User: The target is a bacterial enoyl-CoA hydratase/isomerase family protein.

Target sequence: MTYYGILMEKTDGLAKLTLNRPEVANRFNVPMCDSILAALADVAQDQSLKALVIEAVGKVFSVGGDLVQMKEAVDNENIESLVRIAEQVNEISLALKALGIPVIMVVDGPVAGAAFNLVLYSFKIKS

Starting binder: PRKFIFFQVTVPRDQLEQKARDALNEAKEVARMYGFTKEIDVEIGFEFEEDTATIKGVITYDN

The two are predicted to dock like this:
């Protein structure tokens, strides 16, 4: 399976999903979200896995695709893309929740945007 | 600089205590694999639904 913007590997019962668009601070786009969802479907069907680890290449974990971060251009095509990414981020959040195994995010740098929403809603962490 | 391990899992409500312990231990094991060693804080939260609960946590390291 060929993924865009991510890497996936499995070792010793751990699946590792690596965000790999460091040149744009791992910002989500539609092809990347498609790949994340496909990788999560693969993890969901693999009963040998005990946890999913999510990490990122580069200085920033992710700036996400949050609507706040997309104030550079607003037209009908950009709005449609923002809505699609927001829908996919919600699908990713639901897929992570449905896995039934721990999802562990390794953050060695700033976290922003959609990645922030996936994990930090209930936490008392300030960026 | 500060480093973080975030973790979450959704589990049946009748397994909550055991699964929370397992998830925290797994998160700490992963932290060690990445060289995060100076643990300075652990926060754990719970979101309850009818049949399940979601455990969310963050472990803060000062490496």

All structures and binding outcomes here are computed predictions, not assay measurements.

Binder A23 grazes target P102, and binder K56 rests on target S122 and F123. Does A23->M + K56->R push affinity up or down?

Model: Neither direction, the predictions suggest, so the starting binder remains the baseline. M23 lies against target P102 and I104, and R56 hydrogen-bonds to the target's S122 backbone. R56 also nears target K97, whose like charge may offset those gains.

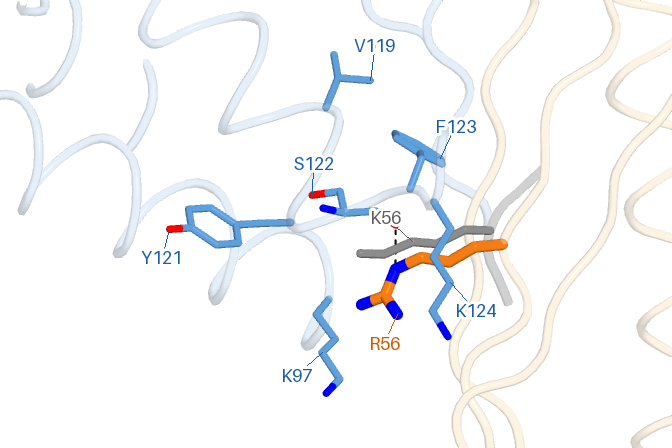
K56->R near target K97, S122 and F123, with the old side chain gray, the new one orange and target residues blue. Dashes in these pictures mark polar contacts in a single prediction; the description keeps to bonds found in a majority of the models.

User: Binder V9 touches target I101 and P102, and binder E49 salt-bridges target K97. How does binding shift with V9->I + E49->D?

Model: Predicted binding hardly shifts. I9 additionally reaches target G100, while the shorter D49 loses the salt bridge, so the effects may cancel.

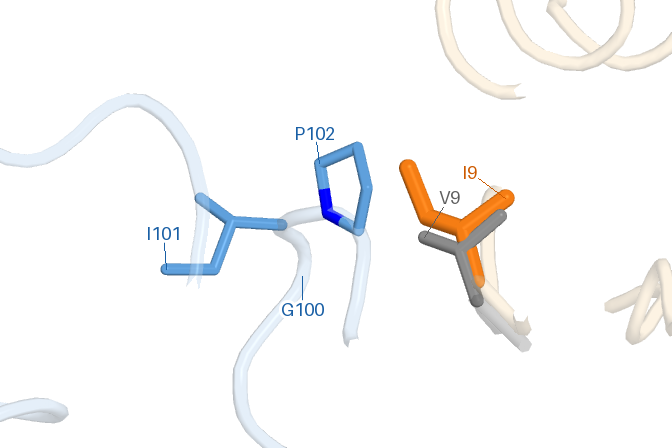
V9->I beside target G100, I101 and P102.

User: In the binder's first strand, I5 touches target V106, and Q8 pairs backbones with target V103. Imagine I5->W + Q8->M. How does affinity compare?

Model: Predicted affinity is far lower than the baseline's, with no reliable bound arrangement. Tryptophan may be too bulky for the paired strands, though either substitution could be responsible.

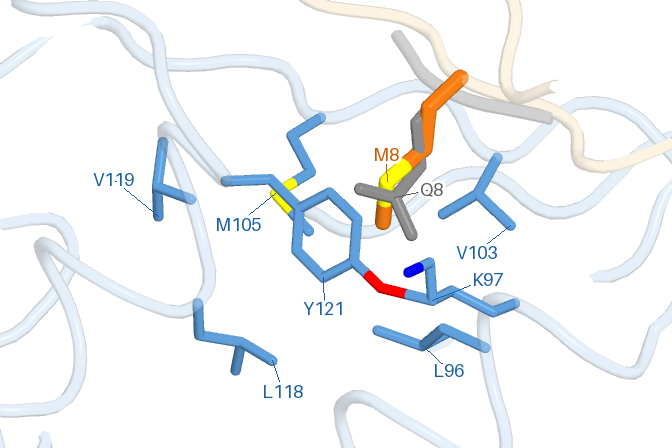
Q8->M near target L96, K97 and V103.

User: Binder F4 pairs backbones with target V107 and contacts target I125, while binder G57 grazes target F123. Does F4->E + G57->S weaken or strengthen the grip?

Model: It greatly weakens the predicted grip, leaving the binder's placement uncertain. A charge among hydrophobic residues is plausibly costly, and serine might crowd the third strand.

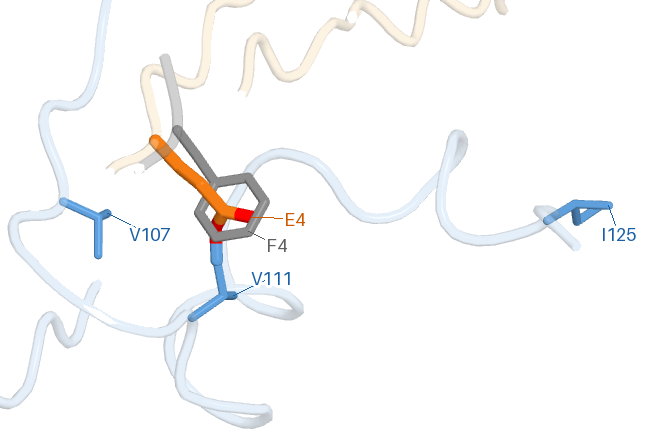
F4->E beside target V107, V111 and I125.

User: Binder F7 sits against target I104, and M33, on the binder's helix, brushes target L14. Would F7->R + M33->E be a step backward?

Model: Yes, predicted binding worsens sharply, and no dependable complex emerges. Both substitutions bring charge toward hydrocarbon side chains, which probably cannot compensate for displaced water.

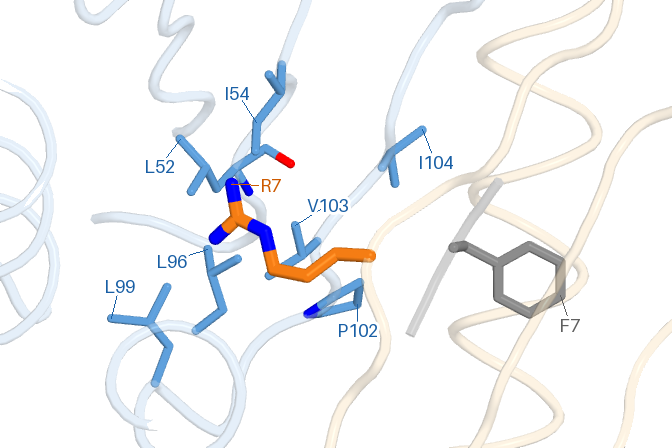
F7->R, laid onto the baseline's pose, near target P102, V103 and I104.

User: Binder I5 meets target V106, and binder M33 skims target L14. Does I5->F + M33->V move affinity up or down?

Model: Down, by a large predicted margin. F5 touches target I104 and V106, but V33 has no stable contact, and binder F6, E26 and F36 each lose a partner. The ring may disturb neighboring packing.

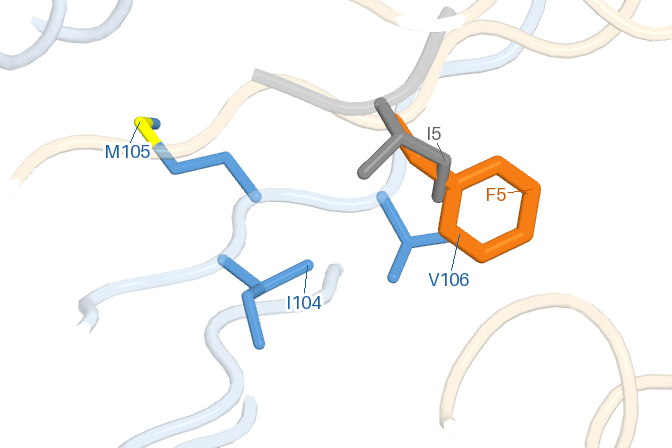
I5->F beside target I104, M105 and V106.

User: Binder F4 lies against target V107 and I125, and the binder's helical E26 against target A51 and I104. How does binding shift with F4->I + E26->L?

Model: Predicted binding shifts upward, and this mutant becomes the baseline. I4 keeps the backbone hydrogen bond, L26 meets target P102 and I104, and binder Y34 gains target V53. Leucine plausibly suits this nonpolar patch better than glutamate, though neither substitution is isolated.

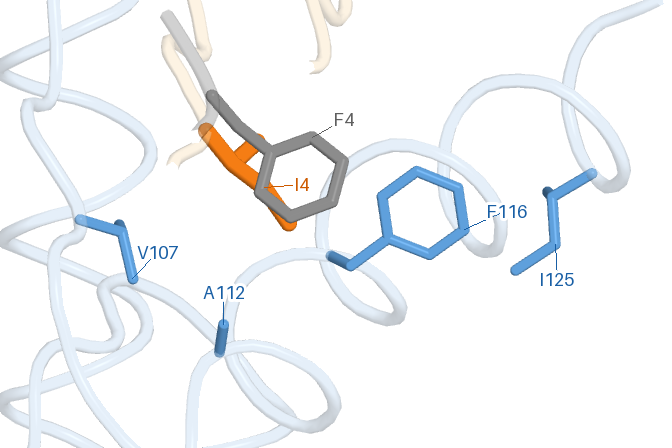
F4->I near target V107, F116 and I125.

User: The binder's loop residue F36 touches target V106 and D108, while its second-strand F46 has no stable target contact. How would affinity compare with F36->T + F46->Y?

Model: Predicted affinity is higher, so both substitutions join the baseline. Neither new residue steadily touches the target. Binder K3 gains target V106, and binder A27 replaces L26 against target I104, but these contacts don't clearly explain the gain.

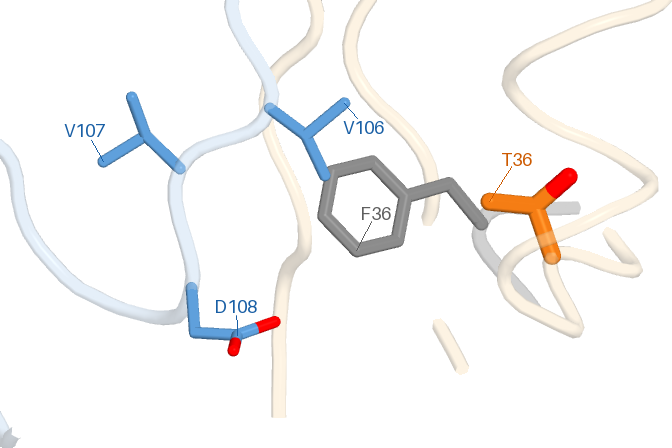
F36->T near target V106, V107 and D108.

User: Binder A23 grazes target P102, and binder T36 lacks a steady partner. Does A23->V + T36->F loosen or tighten the grip?

Model: Neither, the modelled grip is essentially unchanged. V23 settles on target P102 and F36 regains target V106 and D108, perhaps offset by losses such as binder F7 leaving target I104.

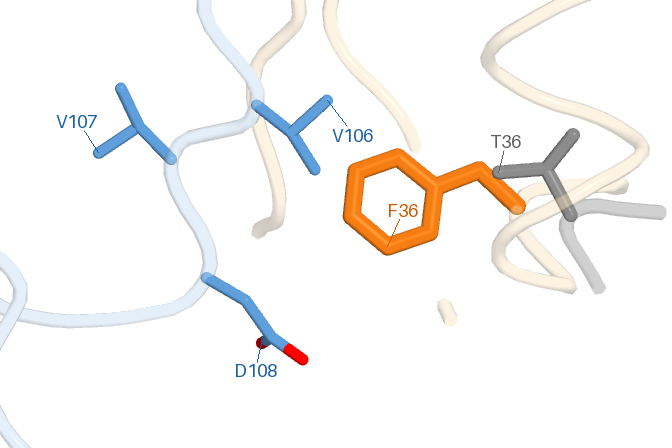
T36->F beside target V106, V107 and D108.

User: Neither binder T36 nor its third-strand I59 steadily touches the target. Would T36->F + I59->L be a step backward?

Model: Yes, predicted binding worsens. Neither new residue engages the target, and binder A27 loses target I104. Since the previous mutant tolerates F36, L59 may be altering the binder's own packing.

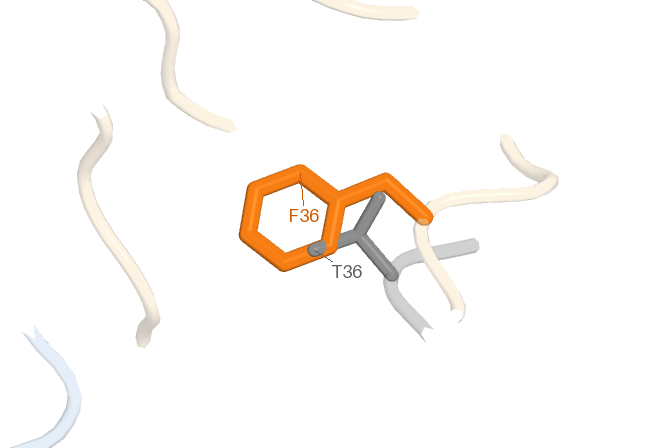
T36->F, with no target residue close enough to draw.

User: Binder I5 contacts target V106, and binder K56 now lies along target L120, Y121 and F123. Does I5->K + K56->L push affinity up or down?

Model: Far down in the prediction, with no trustworthy binding geometry. Lysine probably suits the target's valine poorly, although losing K56 could also matter.

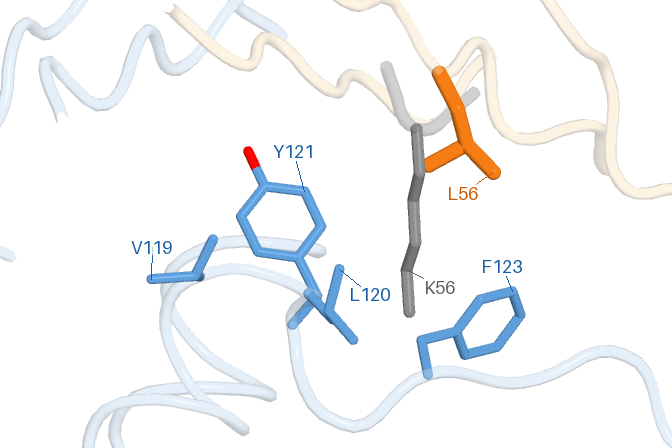
K56->L near target L120, Y121 and F123.

User: The binder's loop residues Q15 and T36 make no lasting target contact. How does binding shift with Q15->N + T36->F?

Model: It doesn't shift appreciably in the prediction. N15 stays unengaged, and F36 again meets target V106 and D108, a contact that apparently adds little.

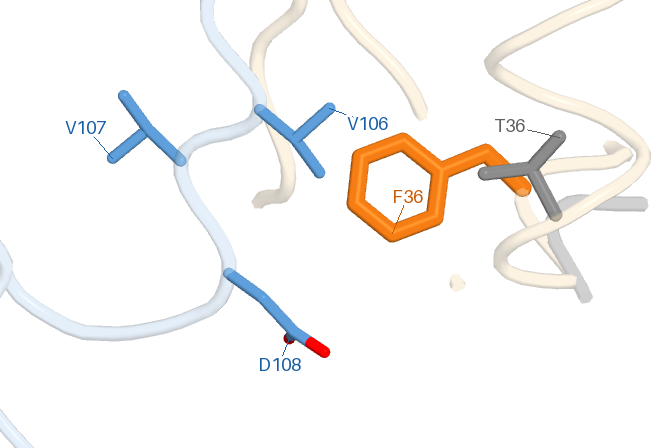
T36->F near target V106, V107 and D108.

User: The binder's helical R32, like its T36, has no steady target partner. Imagine R32->K + T36->F. How does affinity compare?

Model: Computed affinity is comparable. K32 keeps the charge without engaging, and F36 touches target V106 and D108. These repeated neutral reversions hint that binder Y46 matters more than T36, without proving it.

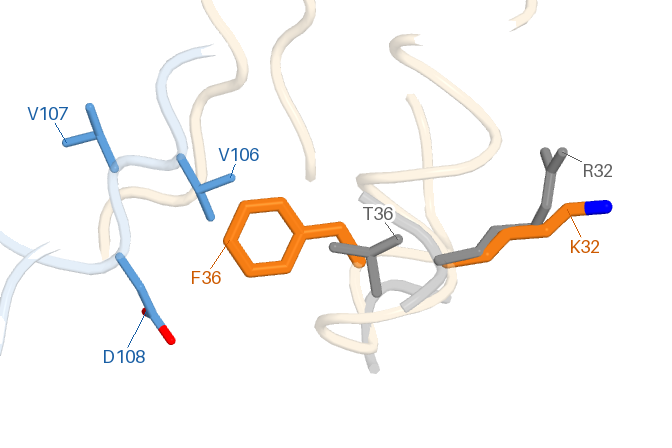
T36->F and R32->K, with target V106, V107 and D108.

User: Binder I4 pairs with target V107 and touches target V111, while binder L26 contacts target A51 and P102. Does I4->V + L26->S weaken or strengthen the grip?

Model: It weakens the predicted grip. V4 keeps the backbone bond but loses target V111, and S26 only brushes target I104. Both smaller side chains probably bury less hydrophobic surface.

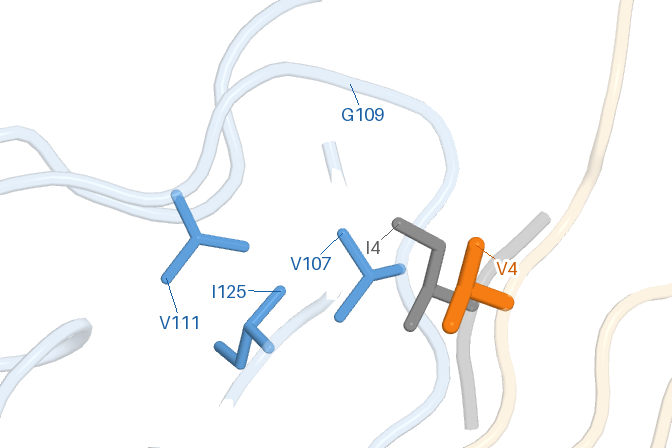
I4->V near target V107, V111 and I125.

User: Binder F6 nestles among target V107, V111, F116, L120 and I125, and binder Q8 touches target V119. Would F6->L + Q8->M be a step backward?

Model: No, predicted binding stands about still. Both backbone bonds persist, L6 touches target M105 and F123, and M8 reaches target L96, K97 and F123, possibly compensating for the lost ring. Tolerance of M8 here points toward W5 as the problem in I5->W + Q8->M.

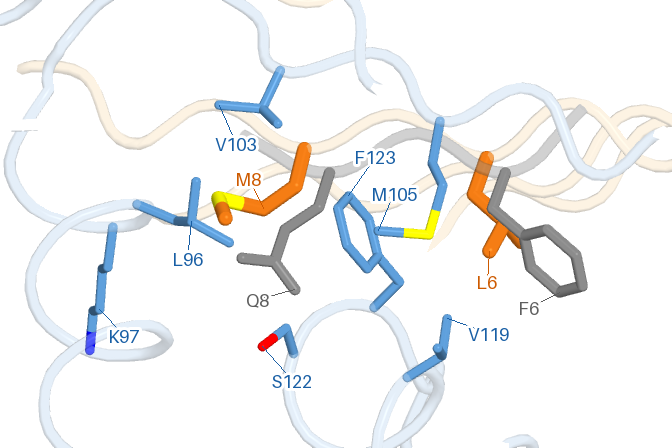
F6->L and Q8->M near target L96, K97, M105 and F123.

User: Binder F7 rests on target I104, and binder I44 skims target F123. Does F7->Y + I44->V send affinity up or down?

Model: Neither, by the predictions. V44 makes no stable contact, while Y7 keeps target I104, suggesting either aromatic ring serves.

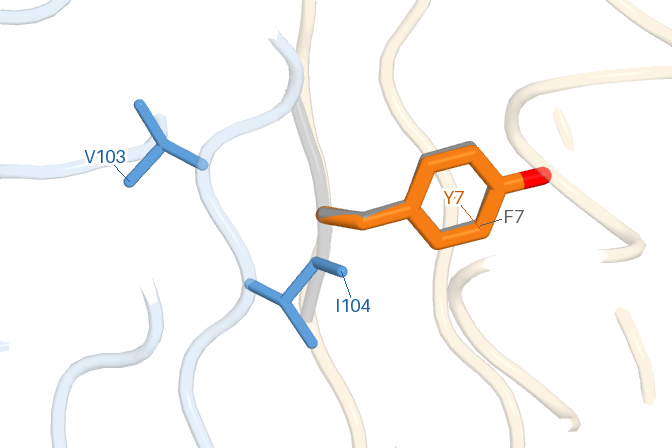
F7->Y beside target V103 and I104.

User: Binder T10 leans on target K97, and binder A23 grazes target P102. How does binding shift with T10->S + A23->V?

Model: No real shift is predicted. S10 hydrogen-bonds to the target's K97 backbone and V23 meets target P102, but binder F7 and A27 lose target I104, perhaps an even trade.

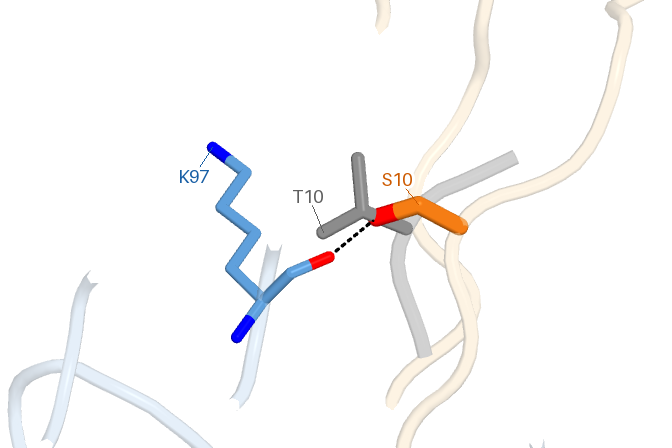
T10->S beside target K97.

User: Binder R2 pairs backbones with target G109, and the binder's helical A27 touches target I104. How would affinity compare with R2->Y + A27->L?

Model: Expected affinity is much lower. Y2 loses the backbone bond and binder I5 leaves target V106, while L27 still touches target I104. The strand end may loosen, or leucine may crowd the interface.

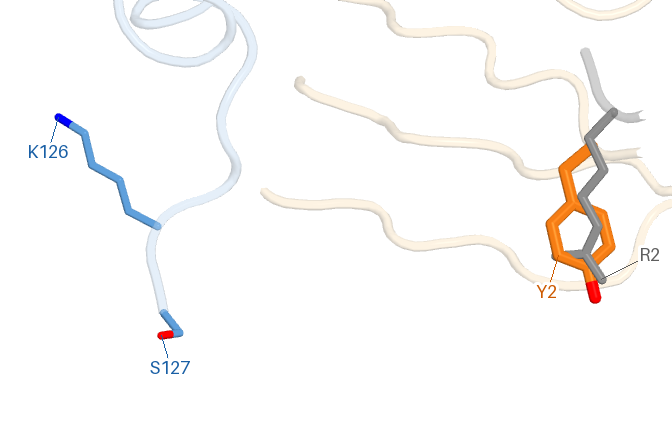
R2->Y near target K126 and S127.

User: Binder L26 contacts target A51 and P102, and binder E43 brushes target F123 and K124. Does L26->M + E43->K weaken or strengthen the grip?

Model: Neither, the predicted grip barely changes. M26 lies against target K50, A51 and I104, apparently an adequate hydrophobic replacement, while K43 only grazes target S127.

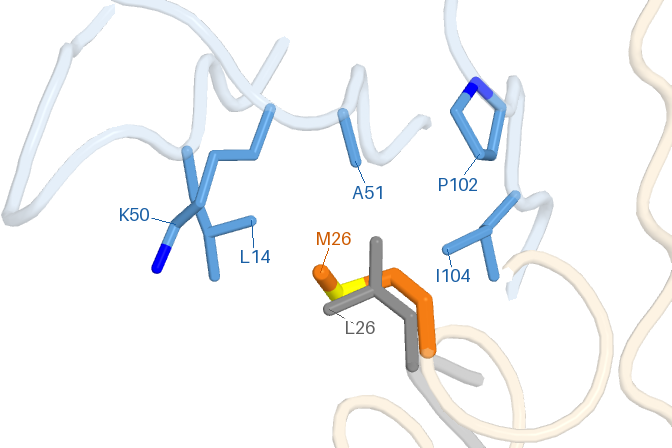
L26->M near target K50, A51 and I104.

User: Which design is best overall?

Model: The baseline carrying F4->I + E26->L + F36->T + F46->Y, which has a confidently modelled interface and is predicted to bind far better than the start.

Final sequence: PRKIIFFQVTVPRDQLEQKARDALNLAKEVARMYGTTKEIDVEIGYEFEEDTATIKGVITYDN

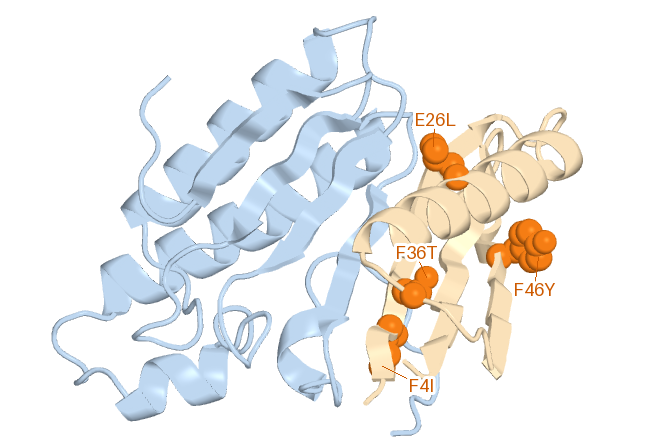
The final complex, with the target pale blue, the binder pale orange and side chains that differ from the start as orange spheres.

User: What does this target want from a binder?

Model: The predictions favor a strand whose positions 2, 4, 6 and 8 pair backbones with target G109, V107, M105 and V103. Along that binder strand, they favor isoleucine at 4 and 5, phenylalanine or possibly leucine at 6, an aromatic ring at 7, and valine or isoleucine at 9.

On the binder's helix, they favor leucine or methionine at 26 and a small residue at 27, with V30 and Y34 covering target V53 and Y34 hydrogen-bonding to target E55. The best design also retains Y46 and salt bridges from binder K3 and E49 to target D108 and K97. Binder position 36 accepts threonine or phenylalanine.

They disfavor charge at binder positions 4, 5 and 7, rings at 5, and serine at 26, and suggest caution in replacing R2, A27, M33 or I59. Because the substitutions come in pairs, each single-position preference remains an inference.